# Minibinder substitutions against a fibrinogen C-terminal domain-containing protein

The target is a fibrinogen C-terminal domain-containing protein from Eumetazoa.

Target sequence: MSIVSVSSWNDLLFKRIFCNQVIQRRMDGSEDFYRNWSDYQHGFGDTCGEFWIGNDNLYRLTSTSKYQLLIVLEDFDGNLACAVYDSFSVGPPSSNYTLKIGNYRGTAGDSLKYHNNMTFSTFDHYYLKQNCPARYKGVWWYNDCHASNLNGRYLHGNHTTYADGVNWFAFRDYHYSLKFTEMRAEMI

Starting binder sequence: MDEAQKRRYIRYLRRALPEYYVRADDSPQSERFFKELAAAITAFPDDVFTPEEKREVLALAAEPNTPEGRAKRKAFVARMLDKLLRILKRQ

This is the structural model for those sequences.
């Protein structure tokens, strides 16, 4: 009996459940997330490691079908939390990929509602009164400025600097940079 | 499956299990998600999930998607989360 075919089926099952439609991941700090507008448009990183899918890809994905957004967070103490938004899309490049999200459910607390209807911003492309990307060392749908900063600096837990880590305010506040983040868009 | 791959899949599963708490409702999507978790659990080696645990999750997946059924599913998920964390903390 061939064990190879059983192993292939297990890989396909795990890939379907755990790797399908991931748009962002942080896990070890190996990838630089403080990047310019062009890099965020095209995407970067390794789909099996840390990466960003690319805003053009995200727009094409979310404009052709309906999606919900799932976010999984883990701290360095092993605490897991998640947030689910029952609709999720980003606008076209002409809208600067404006974020649209639906109703929140979860255990992480809602640190993305503050960003609903905001444009995507990088240090070299923003319409904000202040340069939130440069100030918080990240890239996000900044308002003035953020309740979440998942593309921020990978600061390995507690940090003395303010709100410039991989932060989700409702989960671990502005002085804690998370161990793991994963954003997934799942078709409804 | 070597030990490094087994530990990687344990981490993935542990990160997926809390989604059931959040997504559990009367929808077909919630029920499909639990059945996929059950399939993933049964695909692990017996030294991660015992045959008894695999039989239990399959029985839970077969129960109607009622508030009582979802409560049993959540309780099972909580026990598996604790188990998987203990496995990951062992070096």
């Amino acid at each position: 009996m061939s064990i190879v075919s059983v192993s292939s089926w297990n890989d396909l099952l795990f890939k379907r459940i755990f790797c399908n439609q991931v748009i962002q991941r942080r896990m070890d700090g190996s990838e630089d997330f403080y990047r310019n507008w062009s890099d965020y448009q095209h995407g970067f990183g390794d789909t099996c490691g840390e990466f960003w899918i690319g805003n053009d890809n995200l727009y094409r994905l979310t404009s052709t079908s309906k999606y919900q957004l799932l976010i999984v967070l883990e701290d360095f103490d092993g605490n897991l939390a998640c947030a689910v938004y029952d609709s999720f899309s980003v606008g076209p490049p002409s809208s600067n990929y404006t974020l649209k999200i639906g109703n929140y459910r979860g255990t992480a607390g809602d640190s993305l509602k503050y960003h609903n209807n905001m444009t995507f911003s990088t240090f070299d492309h923003y319409y904000l009164k202040q340069n939130c990307p440069a100030r918080y060392k990240g890239v996000w749908w900044y308002n003035d400025c953020h309740a979440s900063n998942l593309n921020g600096r990978y600061l390995h837990g507690n940090h003395t600097t303010y709100a410039d880590g991989v932060n989700w305010f409702a989960f671990r506040d502005y002085h804690y940079s998370l161990k793991f983040t994963e954003m997934r868009a799942e078709m409804i | 499956m070597d030990e490094a791959q087994k530990r990687r899949y344990i981490r993935y599963l542990r990160r997926a299990l809390p989604e059931y708490y959040v997504r559990a409702d009367d929808s077909p999507q919630s029920e499909r998600f639990f059945k996929e978790l059950a399939a993933a659990i049964t695909a692990f080696p017996d030294d991660v999930f015992t045959p008894e645990e695999k039989r239990e999750v399959l029985a839970l997946a077969a129960e109607p998607n009622t508030p009582e059924g979802r409560a049993k599913r959540k309780a099972f998920v909580a026990r598996m989360l604790d188990k998987l964390l203990r496995i990951l903390k062992r070096q």

All structures and effects here come from comparing computer predictions, not from measurement.

## Trial 1: R14→N and V22→Y

In the binder's first helix, R14 forms a salt bridge with target E74, hydrogen-bonds to the G78 backbone and lies against L80. Binder V22 rests on target C82, V84, R105 and G106. The predicted effect of R14→N with V22→Y on binding is strongly negative.

No reliable complex emerges. Asparagine lacks arginine's reach and charge, and tyrosine may crowd the valine's site, so either could be responsible. The starting design remains the parent sequence.

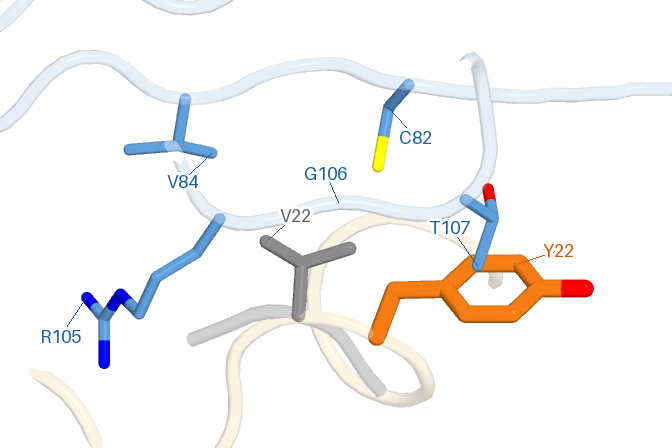
V22→Y laid onto the earlier pose, with the old side chain gray, the new one orange, and target C82, V84, R105, G106 and T107 blue. Throughout, dashed lines are the polar contacts of just the one model drawn; a bond that most other predictions lack is treated as absent in the text.

## Trial 2: R15→F

Binder R15 also pairs with target E74, and leans on F180. It would seem that R15→F leaves predicted affinity far lower.

The binder cannot be placed with confidence, and the substitution is dropped. A ring might suit target F180, but it probably cannot make up for a lost positive charge beside E74.

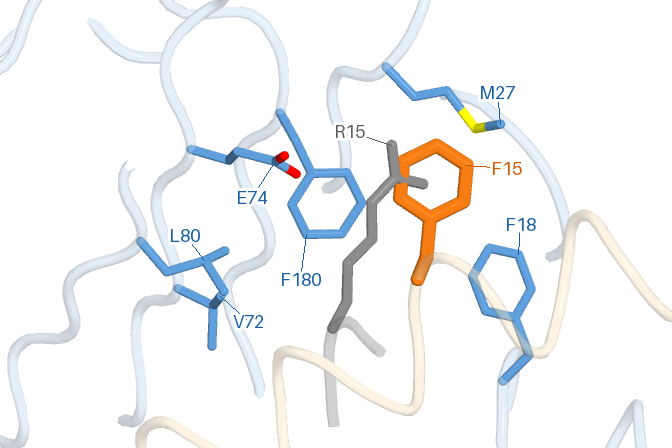
R15→F among target F18, V72, E74, L80 and F180.

## Trial 3: L13→R, R15→L, E19→G and E36→L

Binder L13 touches target F18, while binder R15 meets target E74 and F180. Binder E19 contacts target L70 and pairs with R184, and binder E36, in the second helix, touches target I17. For the variant with L13→R, R15→L, E19→G and E36→L, the modelled interface binds much worse.

There is no dependable pose to separate the causes, though removing two salt bridges and putting a charge against target F18 could all contribute. The parent sequence stands.

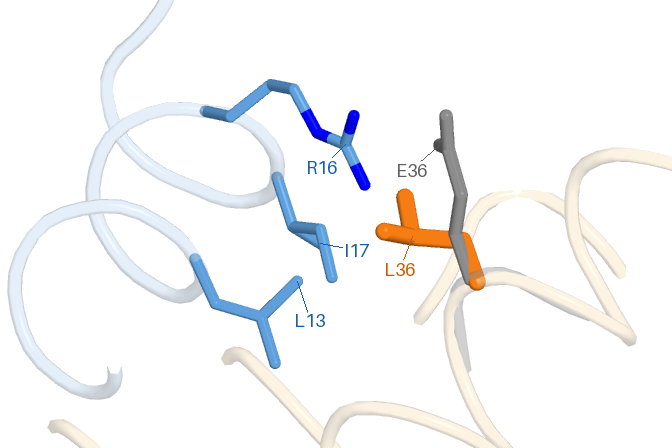
E36→L laid onto the earlier pose, beside target L13, R16 and I17.

## Trial 4: R14→V

R14→V alone replaces the binder arginine that reaches target E74, G78 and L80. Its computed effect on binding is strongly negative.

The binder's placement becomes uncertain, and the substitution is discarded. Valine is short and nonpolar, which suggests that this position depends on arginine's length and polar tip.

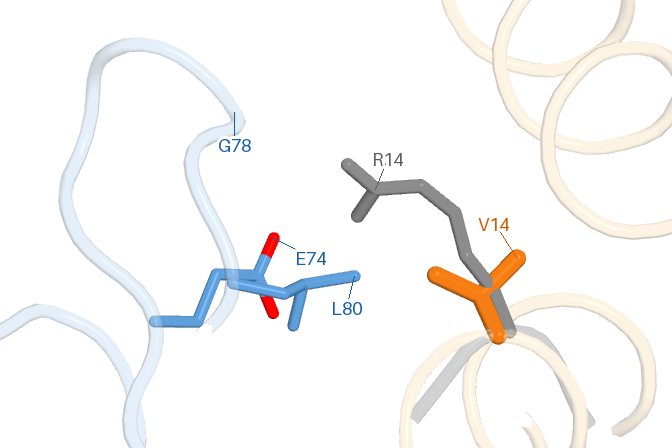
R14→V beside target E74, G78 and L80.

## Trial 5: Y9→W

Binder Y9, in the first helix, hydrogen-bonds to target D11 and rests against F14. Y9→W appears to leave predicted affinity far higher.

Tryptophan keeps both interactions and also reaches target K15, F18 and C19. Its larger ring probably covers more of this hydrophobic patch while still donating a hydrogen bond. Elsewhere, binder R8 and Y12 gain hydrogen bonds to the target C48 backbone, although binder A16 loosens against target F18. This variant becomes the parent sequence.

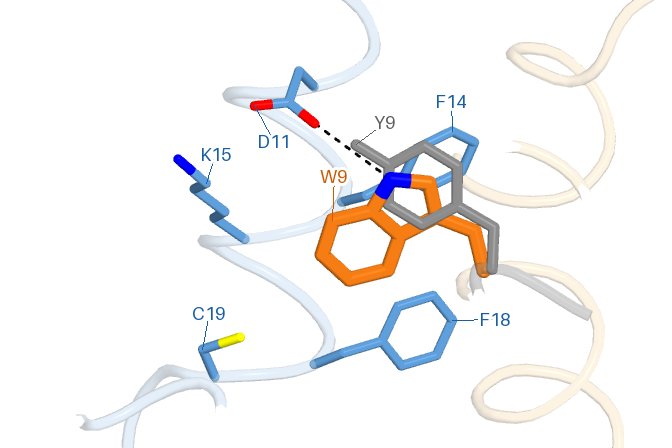
Y9→W with target D11, F14, K15, F18 and C19.

## Trial 6: L85→R

Binder L85, in the fourth helix, has no consistent contact with the target. For the L85→R variant, the interface is predicted to bind about the same.

Arginine finds no lasting partner either, probably because the position lies outside the interface. Binder R14 loses its contact with target L80 at no evident cost. The parent sequence keeps L85.

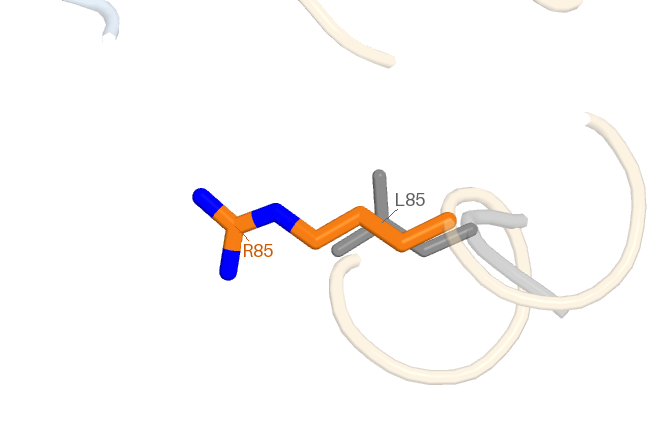
L85→R, with no target residue near enough to draw.

## Trial 7: M1→V, Y12→A, R14→K and R15→P

Binder M1 has no stable partner, while Y12 touches target F18 and R25 and bonds to the C48 backbone. Binder R14 and R15 both pair with target E74. The expected effect of M1→V, Y12→A, R14→K and R15→P on binding is strongly negative.

No credible arrangement of the two chains results. Proline may distort the first helix, alanine gives up aromatic packing, and lysine cannot reproduce arginine's hydrogen-bond geometry. None is tested alone, and none is kept.

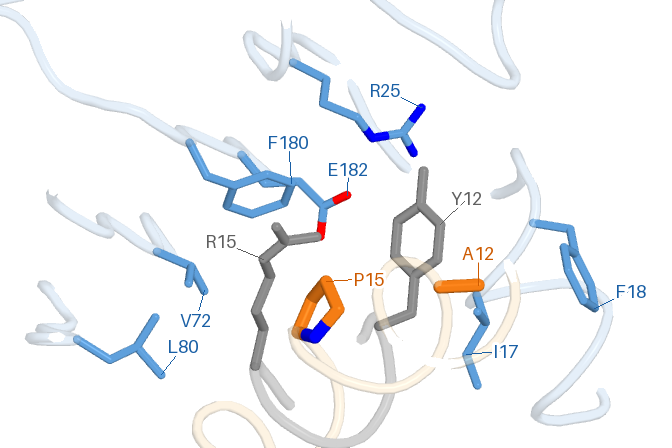
Y12→A and R15→P near target F18, R25, V72, L80 and F180.

## Trial 8: W9→I and A40→V

Binder W9 bonds to target D11 and covers F14, K15, F18 and C19. Binder A40 meets the same F18 from the second helix. It would seem that W9→I with A40→V leaves modelled affinity much lower.

The complex is too uncertain to read. Isoleucine lacks the broad ring and its hydrogen-bond donor, a plausible cause, but valine could also crowd target F18. The parent sequence is unchanged.

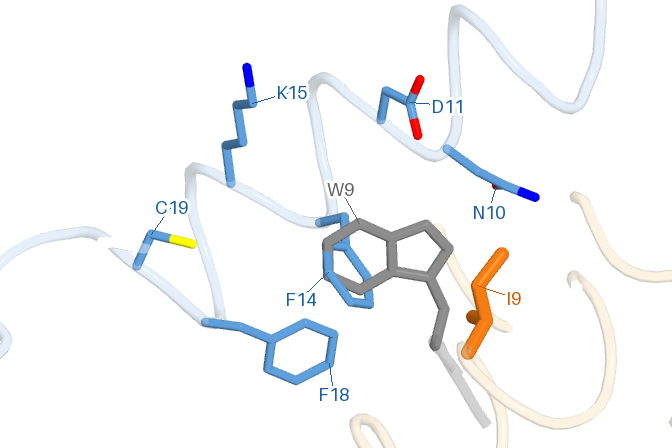
W9→I among target D11, F14, K15, F18 and C19.

## Trial 9: R14→Q and A43→Q

Binder R14 engages target E74, G78 and L80. Binder A43, in the second helix, touches target F14 and bonds through its backbone to N10. With R14→Q and A43→Q, the interface is computed to bind far worse.

Binder Q14 holds no persistent contact, Q43 lies against target L13, and binder A40 picks up target F14. Losing the arginine's salt bridge is a likely cause, consistent with R14→V, though Q43 may contribute. Both substitutions are dropped.

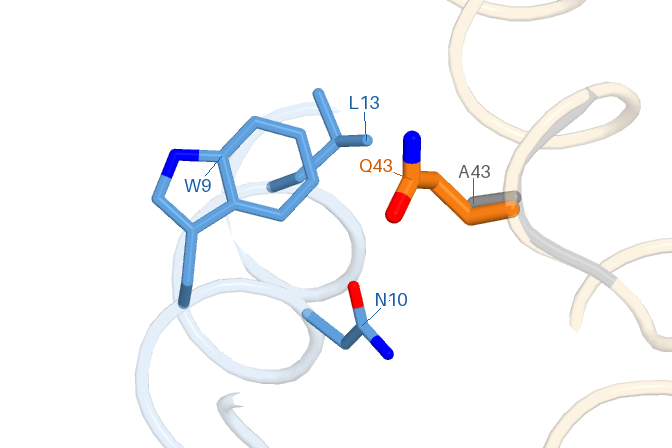
A43→Q, with the old binder laid onto the new pose, beside target W9, N10 and L13.

## Trial 10: Y12→H and A16→Y

Binder Y12 contacts target F18, R25 and the C48 backbone. One helical turn along, A16 only grazes target F18. The predicted effect of Y12→H with A16→Y on binding is positive.

Histidine retains only the F18 contact, but Y16 lies against target F18, E182 and R184 and hydrogen-bonds to E182. Tyrosine plausibly fills space that alanine leaves empty, its ring and hydroxyl suiting a partly polar surface, although the two substitutions are not separated. Both enter the parent sequence.

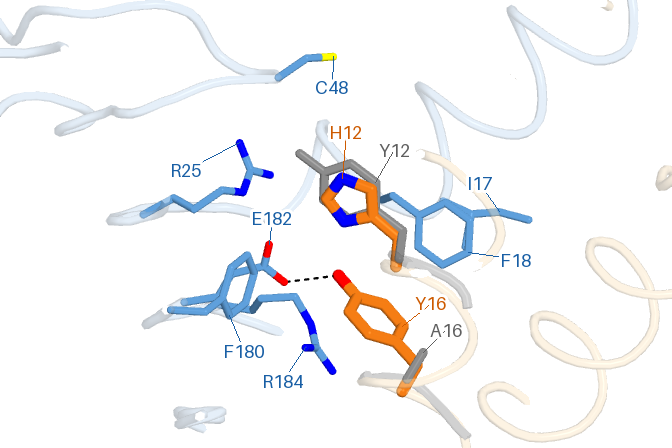
Y12→H and A16→Y with target F18, R25, C48, E182 and R184.

## Trial 11: E19→T

Binder E19 now touches target V72 and forms a salt bridge with R184. E19→T seems to leave predicted affinity about where it was.

Threonine settles against target L70 and C82, and binder R23 no longer sits near the like charge of target R184. These changes may offset the lost salt bridge. The parent sequence keeps E19.

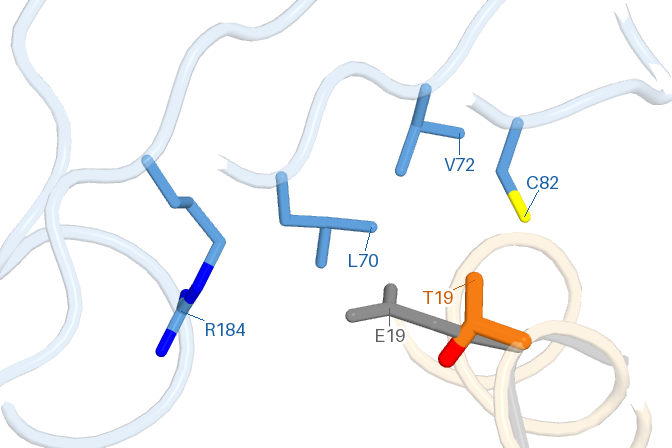
E19→T among target L70, V72, C82 and R184.

## Trial 12: E19→G

E19→G removes the same binder side chain from its place against target V72 and R184. For this variant, the modelled interface binds worse.

Glycine only brushes target C82, and binder Y16 loses its hold on target E182. Since threonine also lacks the salt bridge, the likelier cost is lost packing or a more flexible helix. E19 stays.

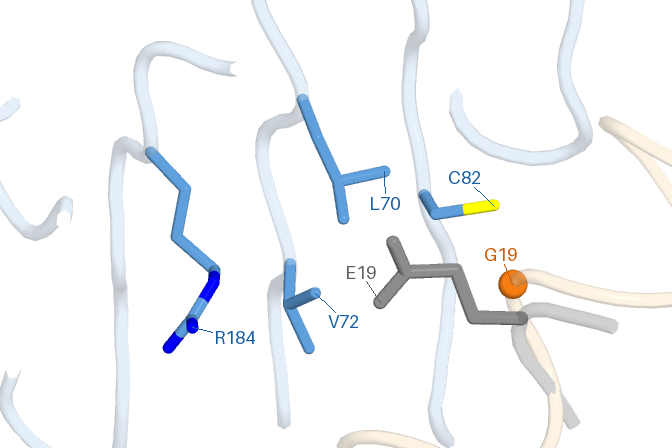
E19→G among target L70, V72, C82 and R184.

## Trial 13: Q5→K, P18→A, E36→D and L81→M

Binder Q5 hydrogen-bonds to target D11, binder P18 rests on target L80, and binder E36 now pairs with target R16. Binder L81 has no regular contact. The computed effect of Q5→K, P18→A, E36→D and L81→M on binding is positive.

K5 forms a salt bridge with target D11, and D36 touches target I17. A18 stays on target L80, which M81 skims. The new charge pair and the removal of a helical proline are plausible benefits, but neither is isolated. All four join the parent sequence.

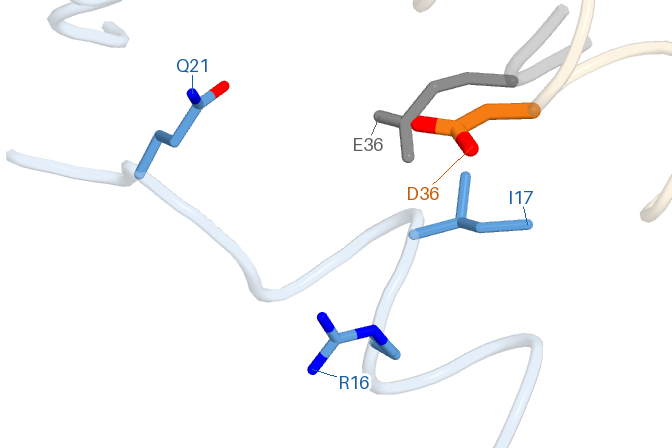
E36→D near target R16, I17 and Q21.

## Trial 14: R23→K and F44→Q

Binder R23 pairs with target E186, touches L70 and bonds through its backbone to R105. Binder F44, in a loop, lies on target F14. It would seem that R23→K with F44→Q leaves expected affinity far lower.

The binder shifts position. K23 keeps the salt bridge but loses the other two contacts, Q44 has no stable partner, and binder W9 loses target D11 and F14. Removing F44 may unsettle the aromatic cluster, though lysine could share the blame. Neither is kept.

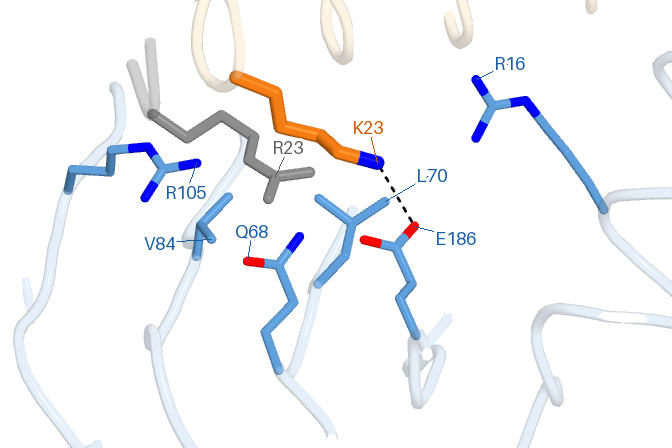
R23→K near target L70, V84, R105 and E186.

## Trial 15: R8→L and V22→W

Binder R8 hydrogen-bonds to the target C48 backbone, and binder V22 sits on target C82 and G106. With R8→L and V22→W, the interface is predicted to bind worse.

L8 scarcely reaches target M27. W22 adds target V84, R105 and T107, yet binder Y16 loses hydrogen bonds to target E182 and the F18 backbone while gaining one to the I17 backbone. The bulky ring may displace the helix, or the loss of arginine may matter. The parent sequence stands.

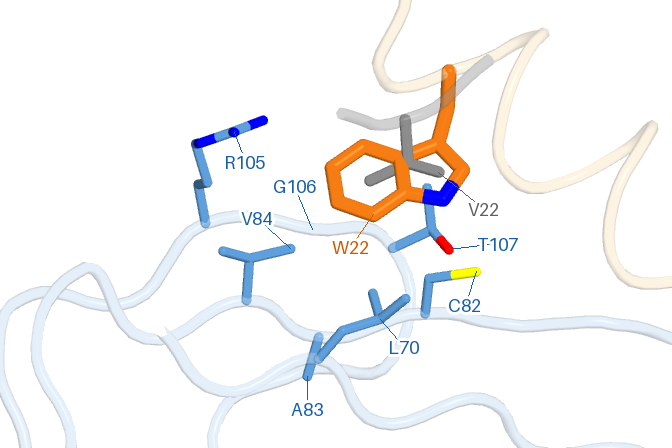
V22→W against target C82, V84, R105, G106 and T107.

## Trial 16: R8→K

R8→K replaces the binder arginine bonded to the target C48 backbone with another positive residue. The predicted effect on binding is neutral.

Lysine only brushes target M27 and C48, while the binder M1 backbone gains a bond to target S7. The C48 bond therefore looks dispensable, so its loss alone probably does not explain the previous trial. R8 is retained.

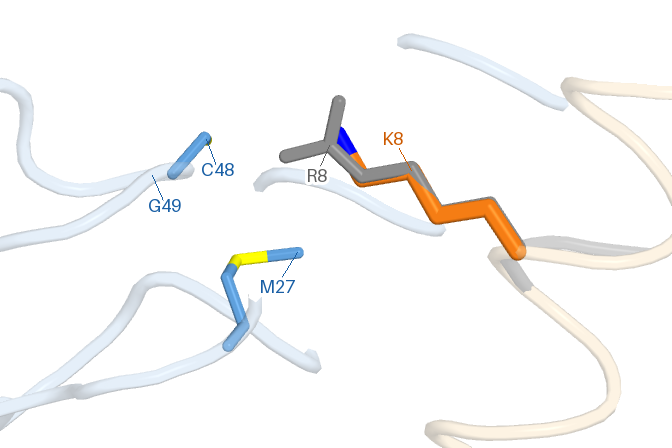
R8→K beside target M27, C48 and G49.

## The resulting design

The best design is that of trial 13, carrying Q5→K, Y9→W, Y12→H, A16→Y, P18→A, E36→D and L81→M. It is predicted to bind far better than the start, with a confidently modelled interface.

Final binder sequence: MDEAKKRRWIRHLRRYLAEYYVRADDSPQSERFFKDLAAAITAFPDDVFTPEEKREVLALAAEPNTPEGRAKRKAFVARMMDKLLRILKRQ

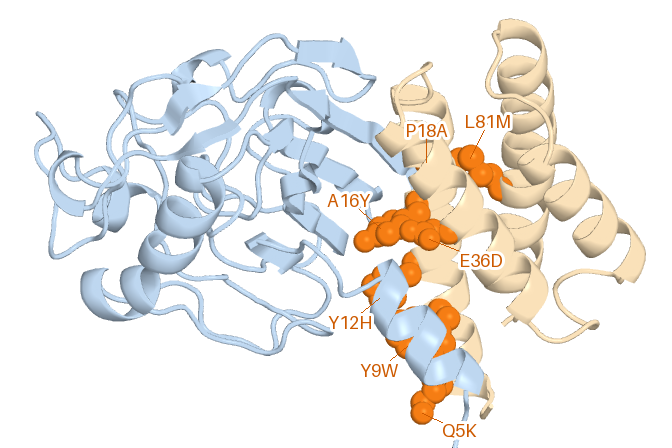
The final complex, with the target pale blue, the binder pale orange and side chains that differ from the start as orange spheres.

## What the target wants from a binder

The predictions favor a first helix that combines aromatic packing with charge pairing. Tryptophan at binder position 9, over target F14 and F18, gives the only gain traced to one substitution, and binder L13 and F44 flank that patch. Positions 14 and 15 favor arginines directed at target E74: every variant replacing either fares far worse.

Binder Y16 beside target E182 and binder K5 beside target D11 are favored, though only as parts of combined substitutions. Position 19 accepts glutamate or threonine, and position 8 arginine or lysine.

The predictions argue against glycine at 19 and, less certainly because other substitutions accompany them, against large aromatics at 22, proline at 15, isoleucine at 9 and glutamine at 44.